# Substitutions in a nanobody against the mannitol repressor

The target was the mannitol repressor from an unclassified Acinetobacter: MQDFDSYQEKMKLKHPKIFENASKVSNLFGESDRGATLIAAAILEYQLEEILFSFFRDIKSAKELLNGFNAPLGTFSSKIKISHALGLIEDDEYNQIEIFRKIRNQFAHEFNSLSFESKGVKERIINLSKPIDKTYGMRECFDSWFLTLNSSLLFRAEIIRKEKRKTRIFTNKPIRCNIVELKDKPIKK

The starting nanobody, numbered sequentially along the chain, was: QVQLQESGGGLVQPGGSLRLSCAASGSSISNLHIGWYRQAPGKQREQVATIYFNGNTRYADSVKGRFTISRDNAKNTVYLQMNSLKPEDTAVYYCNAREYVGFMLFPESWGQGTQVTVSS

Backbone model:
Amino acid sequence: MQDFDSYQEKMKLKHPKIFENASKVSNLFGESDRGATLIAAAILEYQLEEILFSFFRDIKSAKELLNGFNAPLGTFSSKIKISHALGLIEDDEYNQIEIFRKIRNQFAHEFNSLSFESKGVKERIINLSKPIDKTYGMRECFDSWFLTLNSSLLFRAEIIRKEKRKTRIFTNKPIRCNIVELKDKPIKK
Amino acid sequence: QVQLQESGGGLVQPGGSLRLSCAASGSSISNLHIGWYRQAPGKQREQVATIYFNGNTRYADSVKGRFTISRDNAKNTVYLQMNSLKPEDTAVYYCNAREYVGFMLFPESWGQGTQVTVSS
Repeated sequence: MQDFDSYQEKMKLKHPKIFENASKVSNLFGESDRGATLIAAAILEYQLEEILFSFFRDIKSAKELLNGFNAPLGTFSSKIKISHALGLIEDDEYNQIEIFRKIRNQFAHEFNSLSFESKGVKERIINLSKPIDKTYGMRECFDSWFLTLNSSLLFRAEIIRKEKRKTRIFTNKPIRCNIVELKDKPIKK
Repeated sequence: QVQLQESGGGLVQPGGSLRLSCAASGSSISNLHIGWYRQAPGKQREQVATIYFNGNTRYADSVKGRFTISRDNAKNTVYLQMNSLKPEDTAVYYCNAREYVGFMLFPESWGQGTQVTVSS
């Protein structure tokens, strides 16, 4: 008990974003199927936003793409597509996040008593990669795959930031007519 | 490694009650998701009730209102109170635990199971 509390405080100081993620994830446990879906989708969108910020230059135009009313990349769907197109998430991760988004959209458009055992939603959960362990219900499968996906993305922004990409400088400039012109060597090969 | 020991199974008449216990060792139950599962002969094992490390609970539809999962942190034990028992509740009941530390999940641990028989 005491050792666990001390460990959590140490993890909080050393890895604040990881602990913040774990705190948000804890709200999923025991929620309704609708509540769990909304929480999972929100966490995944936040993770993608962090990944995209780590990839983009730290400039105003990058912020304007991702945040605000009518931001071009302000939706969950747009963040998924751009993250995949840029190679920031793998094909399997893309497919899984898309399934979570589609489940979220089903709950958003249904006033009926919808659950993870409902036919349409159940089929989407089965389509999350890897065979379903029949010991578990659809809710447990959903929770397990969400946790797996969340953990695979948890350090992605740091990995991408460590690449330290630089702004390209395009050097294809017109040849000047004056003495400043470069000595041009013929391109051999 | 979490170790689990079930107890409290037995024979009971329809409408009766039983309380199952799942004693955990190797980790505090405040760090565990603990679930009760059951398997009737010739059927798939199915989820019955779960208590999460945060104290929240979930139940299978077939047992809602009749079964209650609870825990006693001082005894490091999870209970399943089963009321209004039906012949359909006849099964081997297993407890299952998965340790959750921050975002980390450890491999599942299973108990040996305890038989519950509801017969008229």

All structures and effects of substitutions were inferred from computed predictions, not measured.

## Mutant 1: S28F/Y100E

In the binder, CDR1 residue S28 grazed target M1, and CDR3 residue Y100 packed against target F29. Predicted affinity fell after S28F/Y100E, so the starting design remained the running best. No reliable pose emerged. A carboxylate is a poor partner for a phenyl ring, though S28F may also have contributed.

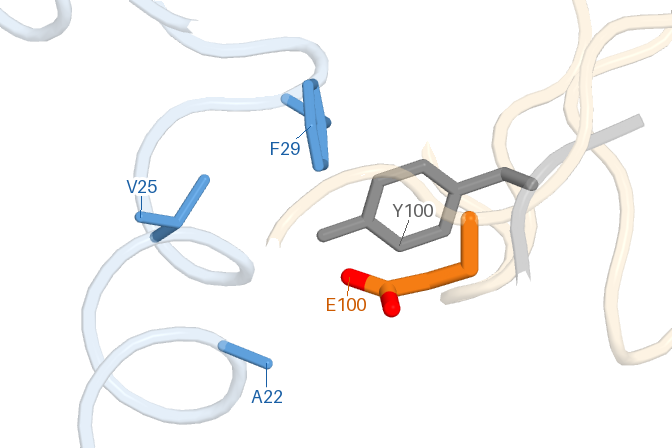
Y100E near target A22, V25 and F29, with the old side chain gray, the new one orange and target residues blue. Dashes in these pictures mark polar contacts in a single prediction; the text counts only contacts that most of the models share.

## Mutant 2: F53H/E99R

F53, in CDR2, lay against target S26 and F29, while E99, in CDR3, had no lasting target contact. As a result of F53H/E99R, predicted affinity increased, making this the running best. H53 retained the F29 contact and R99 stayed clear of the target, so the contacts did not explain the gain.

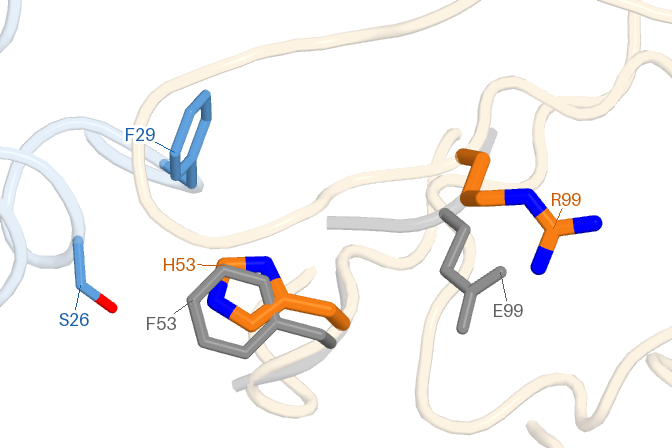
F53H/E99R, with target S26 and F29.

## Mutant 3: Y52F/Y100Q

Y52, in CDR2, covered target F29 and G30, and Y100 also leaned on F29. The Y52F/Y100Q mutant was predicted to bind far more weakly than the running best and was dropped. The complex could not be modelled with confidence. Either the missing hydroxyl at 52 or the missing ring at 100 could have been responsible.

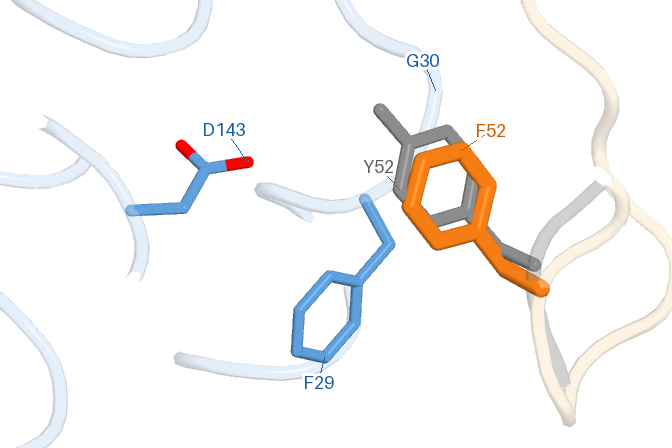
Y52F, with target F29, G30 and D143.

## Mutant 4: T57V/G102D

CDR2 residue T57 only brushed target G30, as CDR3 residue G102 did target A22. T57V/G102D was a worse predicted binder than the running best and was set aside. V57 made no persistent contact, and D102 skimmed target V25 and L147, hydrophobic neighbours that probably offered its charge no compensation.

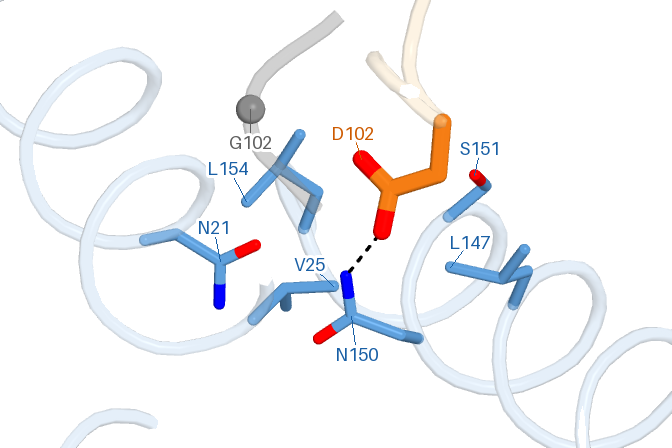
G102D, with the old binder overlaid on the new pose, near target V25, L147 and L154.

## Mutant 5: R58G

R58, in CDR2, formed a salt bridge with target D33 and packed against target R139 despite their like charges. The modelled interaction of R58G lost strength against the running best, so arginine stayed. Glycine made neither contact, suggesting that the bridge and packing had outweighed the repulsion.

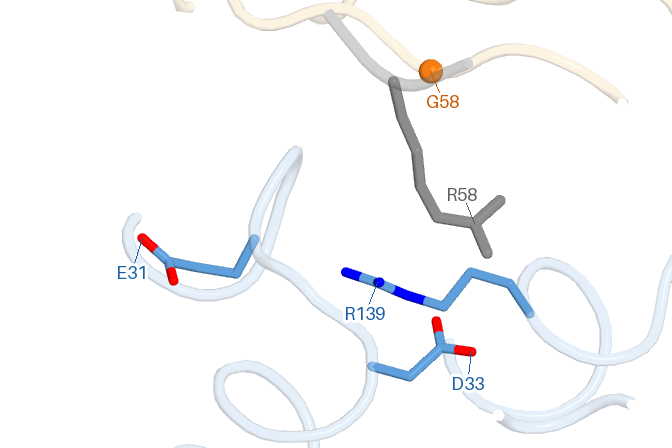
R58G, with target E31, D33 and R139.

## Mutant 6: Y52V

The Y52 ring spanned target F29 and G30. Introduced into the running best, Y52V greatly loosened predicted binding and was rejected. Valine still reached F29 but not G30, and binder N54 and N56 lost their hydrogen bonds to the target backbone at S26 and F29. The tyrosine apparently helped seat all of CDR2.

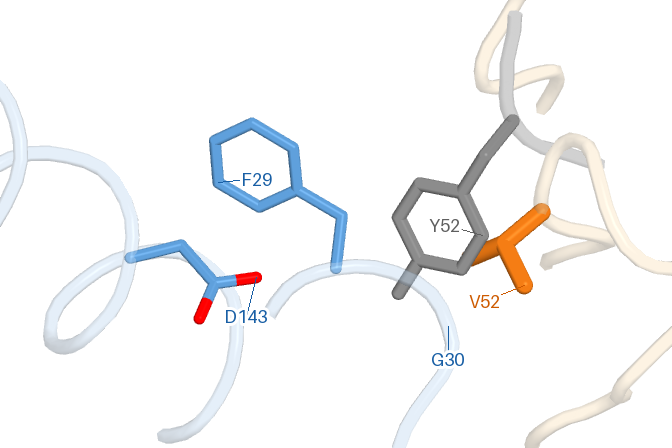
Y52V, with target F29, G30 and D143.

## Mutant 7: Y52M/N96S

Y52 rested on target F29 and G30, while N96, in CDR3, lightly touched target Y136. Predicted affinity dropped sharply after Y52M/N96S, leaving the running best unchanged. No dependable pose was found. Flexible methionine may have been unable to replace the flat tyrosine ring, although N96S was not tested separately.

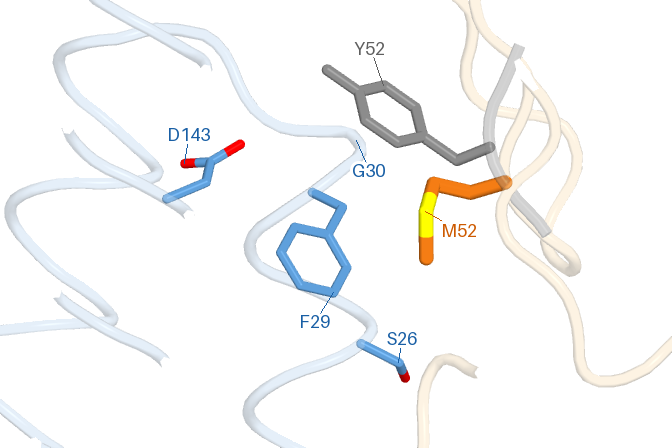
Y52M, with target S26, F29, G30 and D143.

## Mutant 8: N31R/G102F

By now N31, in CDR1, had no stable target contact, and G102 just reached target A22. With N31R/G102F, computed affinity increased, and this became the running best. R31 formed a salt bridge with target D5, F102 packed against target M11 and F19, and binder Y100 picked up target L147. Both the charge pairing and the added hydrophobic burial could have helped.

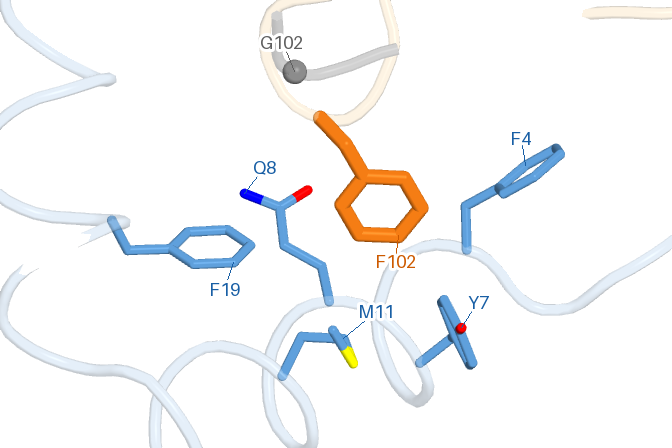
G102F, with target F4, Y7, Q8, M11 and F19.

## Mutant 9: L32F/F103V

L32, in CDR1, did not engage the target, whereas F103, in CDR3, sat on target F19 and A22. L32F/F103V was expected to bind much more weakly than the running best and was discarded. F32 found no partner, V103 contacted target S151 instead, and binder N96 and R98 lost contacts with target Y136 and E140, respectively. Valine may have been too short, or F32 may have disturbed the loops.

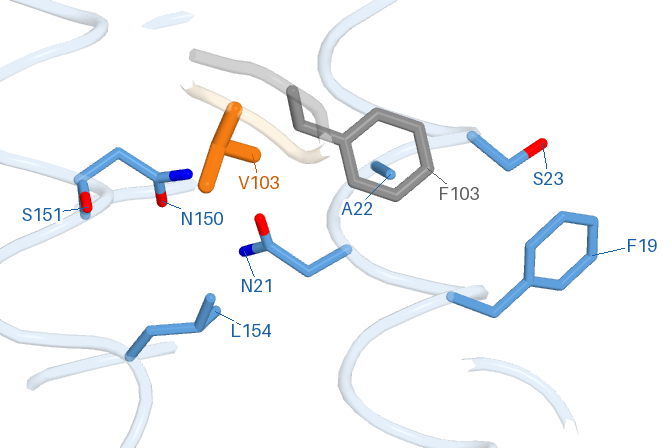
F103V, with target F19, A22, S151 and L154.

## Mutant 10: E108Q

E108, in CDR3, had no consistent target contact at this stage. E108Q was a better predicted binder than the running best and replaced it. Q108 hydrogen-bonded to target T135, packed on target Y136 and made a backbone hydrogen bond with it, while binder R98 gained a hydrogen bond to target S144. In some earlier models the glutamate had lain near target D133, so the neutral amide probably let it approach this loop without repulsion.

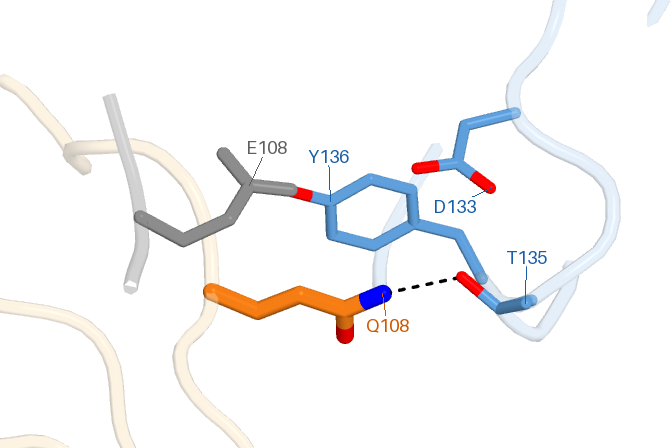
E108Q, with target D133, T135 and Y136.

## Mutant 11: F106V/Q108L

F106, in CDR3, packed against target F4, and Q108 held target T135 and Y136. The predicted interaction of F106V/Q108L was weaker than that of the running best, which was retained. Neither new residue kept hold of the target. Leucine cannot hydrogen-bond through its side chain, and valine has less reach than phenylalanine, so either could have mattered.

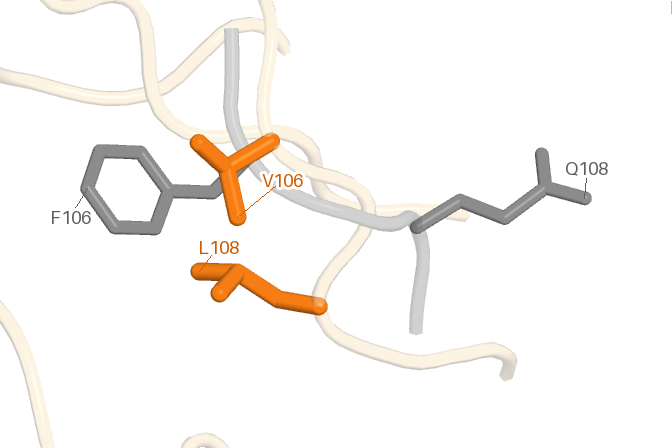
F106V/Q108L, with the old binder overlaid on the new pose and no target residue close enough to draw.

## Mutant 12: H33M/Y100W

H33, in CDR1, and Y100 both contacted target F29, with Y100 also reaching target L147. Built into the running best, H33M/Y100W severely loosened modelled binding and was not kept. Both new residues met F29, but W100 missed L147, and binder R98 lost target Y136 and S144. The bulkier indole may have displaced CDR3, though H33M could share the blame.

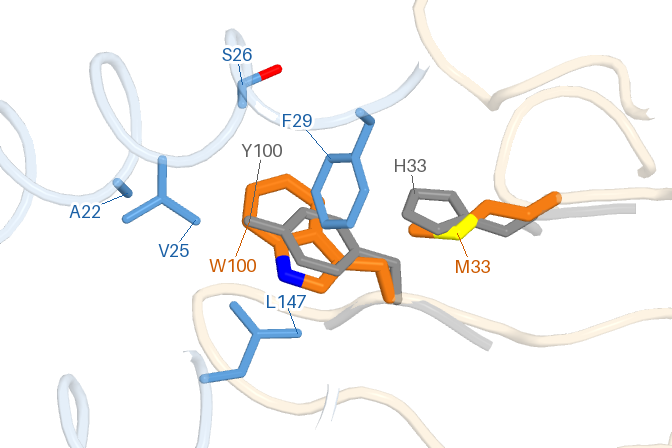
H33M/Y100W, with target V25, F29 and L147.

## Mutant 13: Y100L/F102G

Y100 bridged target F29 and L147, and F102 nestled among target Y7, Q8, M11, F19 and F155. Predicted affinity was greatly reduced after Y100L/F102G, so the running best stood. L100 merely grazed target F4 and F29, and G102 grazed Y7. Removing both rings presumably cost much of the hydrophobic packing of CDR3.

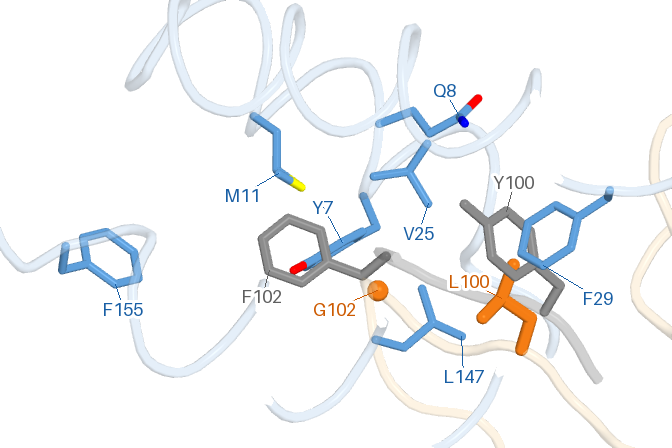
Y100L/F102G, with target Y7, M11, F29, L147 and F155.

## Mutant 14: R58H/Y100F

R58 now paired with target E140 while lying against R139, and Y100 packed on target F29 and L147. Following R58H/Y100F, computed affinity decreased, and the mutant was dropped. F100 preserved both contacts, whereas H58 made none that lasted. That pointed to the lost arginine, as with R58G, without excluding a role for the tyrosine hydroxyl.

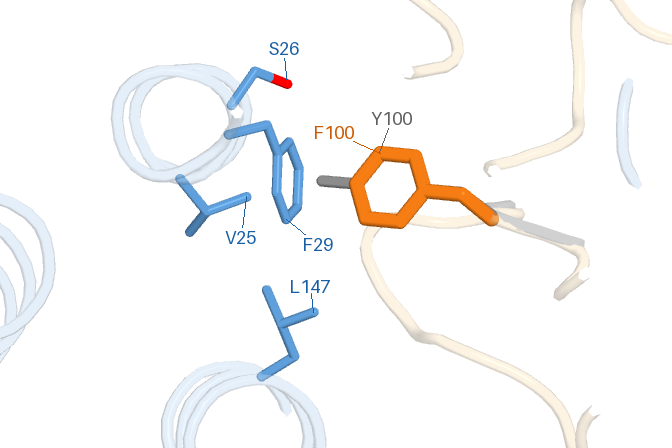
Y100F, with target V25, S26, F29 and L147.

## Mutant 15: R31K/F103L

R31 was salt-bridged to target D5, and F103 packed against target F19, A22 and L154. R31K/F103L was predicted to bind more strongly than the running best and was carried forward. K31 lost the bridge, L103 settled on target A22 and V25, binder F102 gained target I18, and binder N54 hydrogen-bonded to target S26. Leucine may have fitted this helix better, though its effect was not isolated.

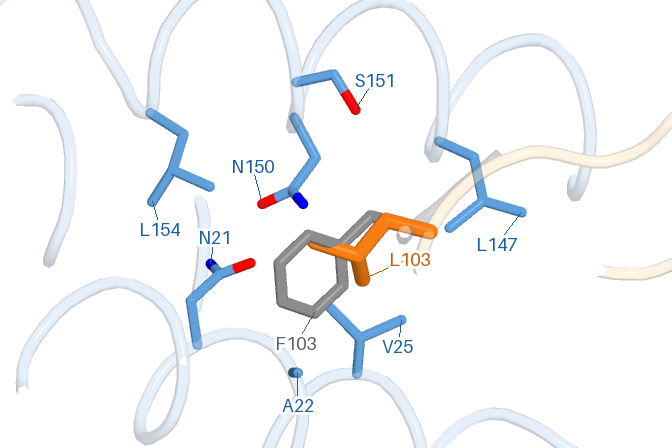
F103L, with target A22, V25, L147 and L154.

## Mutant 16: R58K

R58 packed on target G30 and R139 and formed a salt bridge with E140. R58K was a poorer predicted binder than the running best, so arginine was retained. Lysine stayed beside R139 but lost G30 and the bridge. Positive charge alone seemed insufficient without the reach and breadth of the guanidinium group.

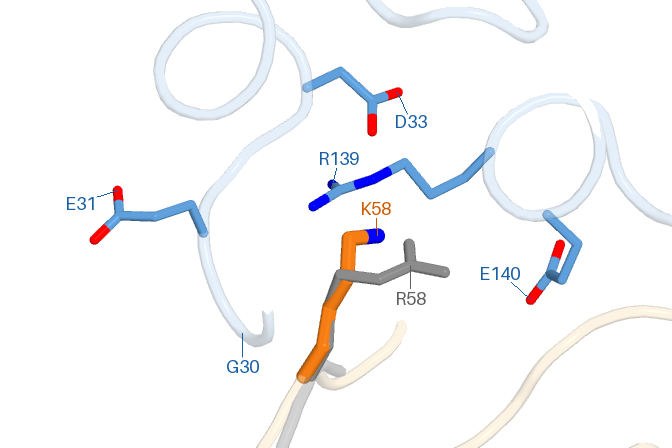
R58K, with target G30, D33, R139 and E140.

## What the predictions favor

Mutant 15 was the best overall, with a confidently modelled interface and far stronger predicted binding than the start. It carried N31K/F53H/E99R/G102F/F103L/E108Q: QVQLQESGGGLVQPGGSLRLSCAASGSSISKLHIGWYRQAPGKQREQVATIYHNGNTRYADSVKGRFTISRDNAKNTVYLQMNSLKPEDTAVYYCNARRYVFLMLFPQSWGQGTQVTVSS

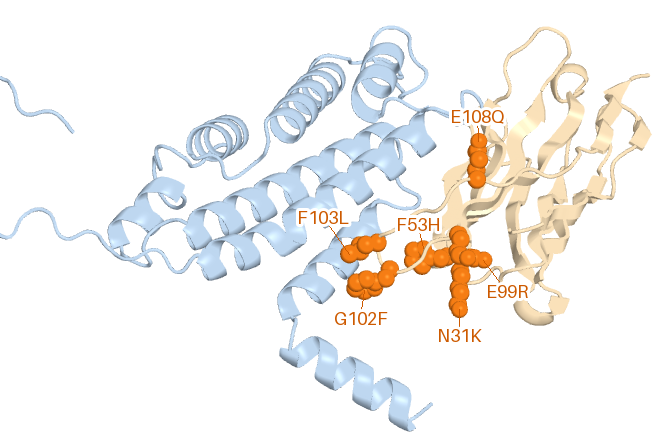
The final complex, with the target pale blue, the binder pale orange and side chains that differ from the start as orange spheres.

The predictions favor aromatic packing around target F29, supplied by binder H33, Y52, H53 and Y100, with N54 and N56 hydrogen-bonding alongside. Y52 had the clearest support. Every replacement of Y100 also fared worse, but always with a second substitution. On the target's helices, hydrophobic side chains are favored: F102 against I18, L103 against A22 and V25, and L105 against L147.

At the polar part of the site, the models prefer arginine at binder position 58 to reach target E140, and glutamine at 108 to hydrogen-bond with target D133, T135 and Y136. Binder R98 and W110 added hydrogen bonds to target S144 and T135, respectively, while the salt bridge from position 31 appeared dispensable. The predictions argue against replacing Y52 or R58 and against glutamate at 108. More tentatively, they disfavor acidic or small side chains at 100 and 102, and valine at 103.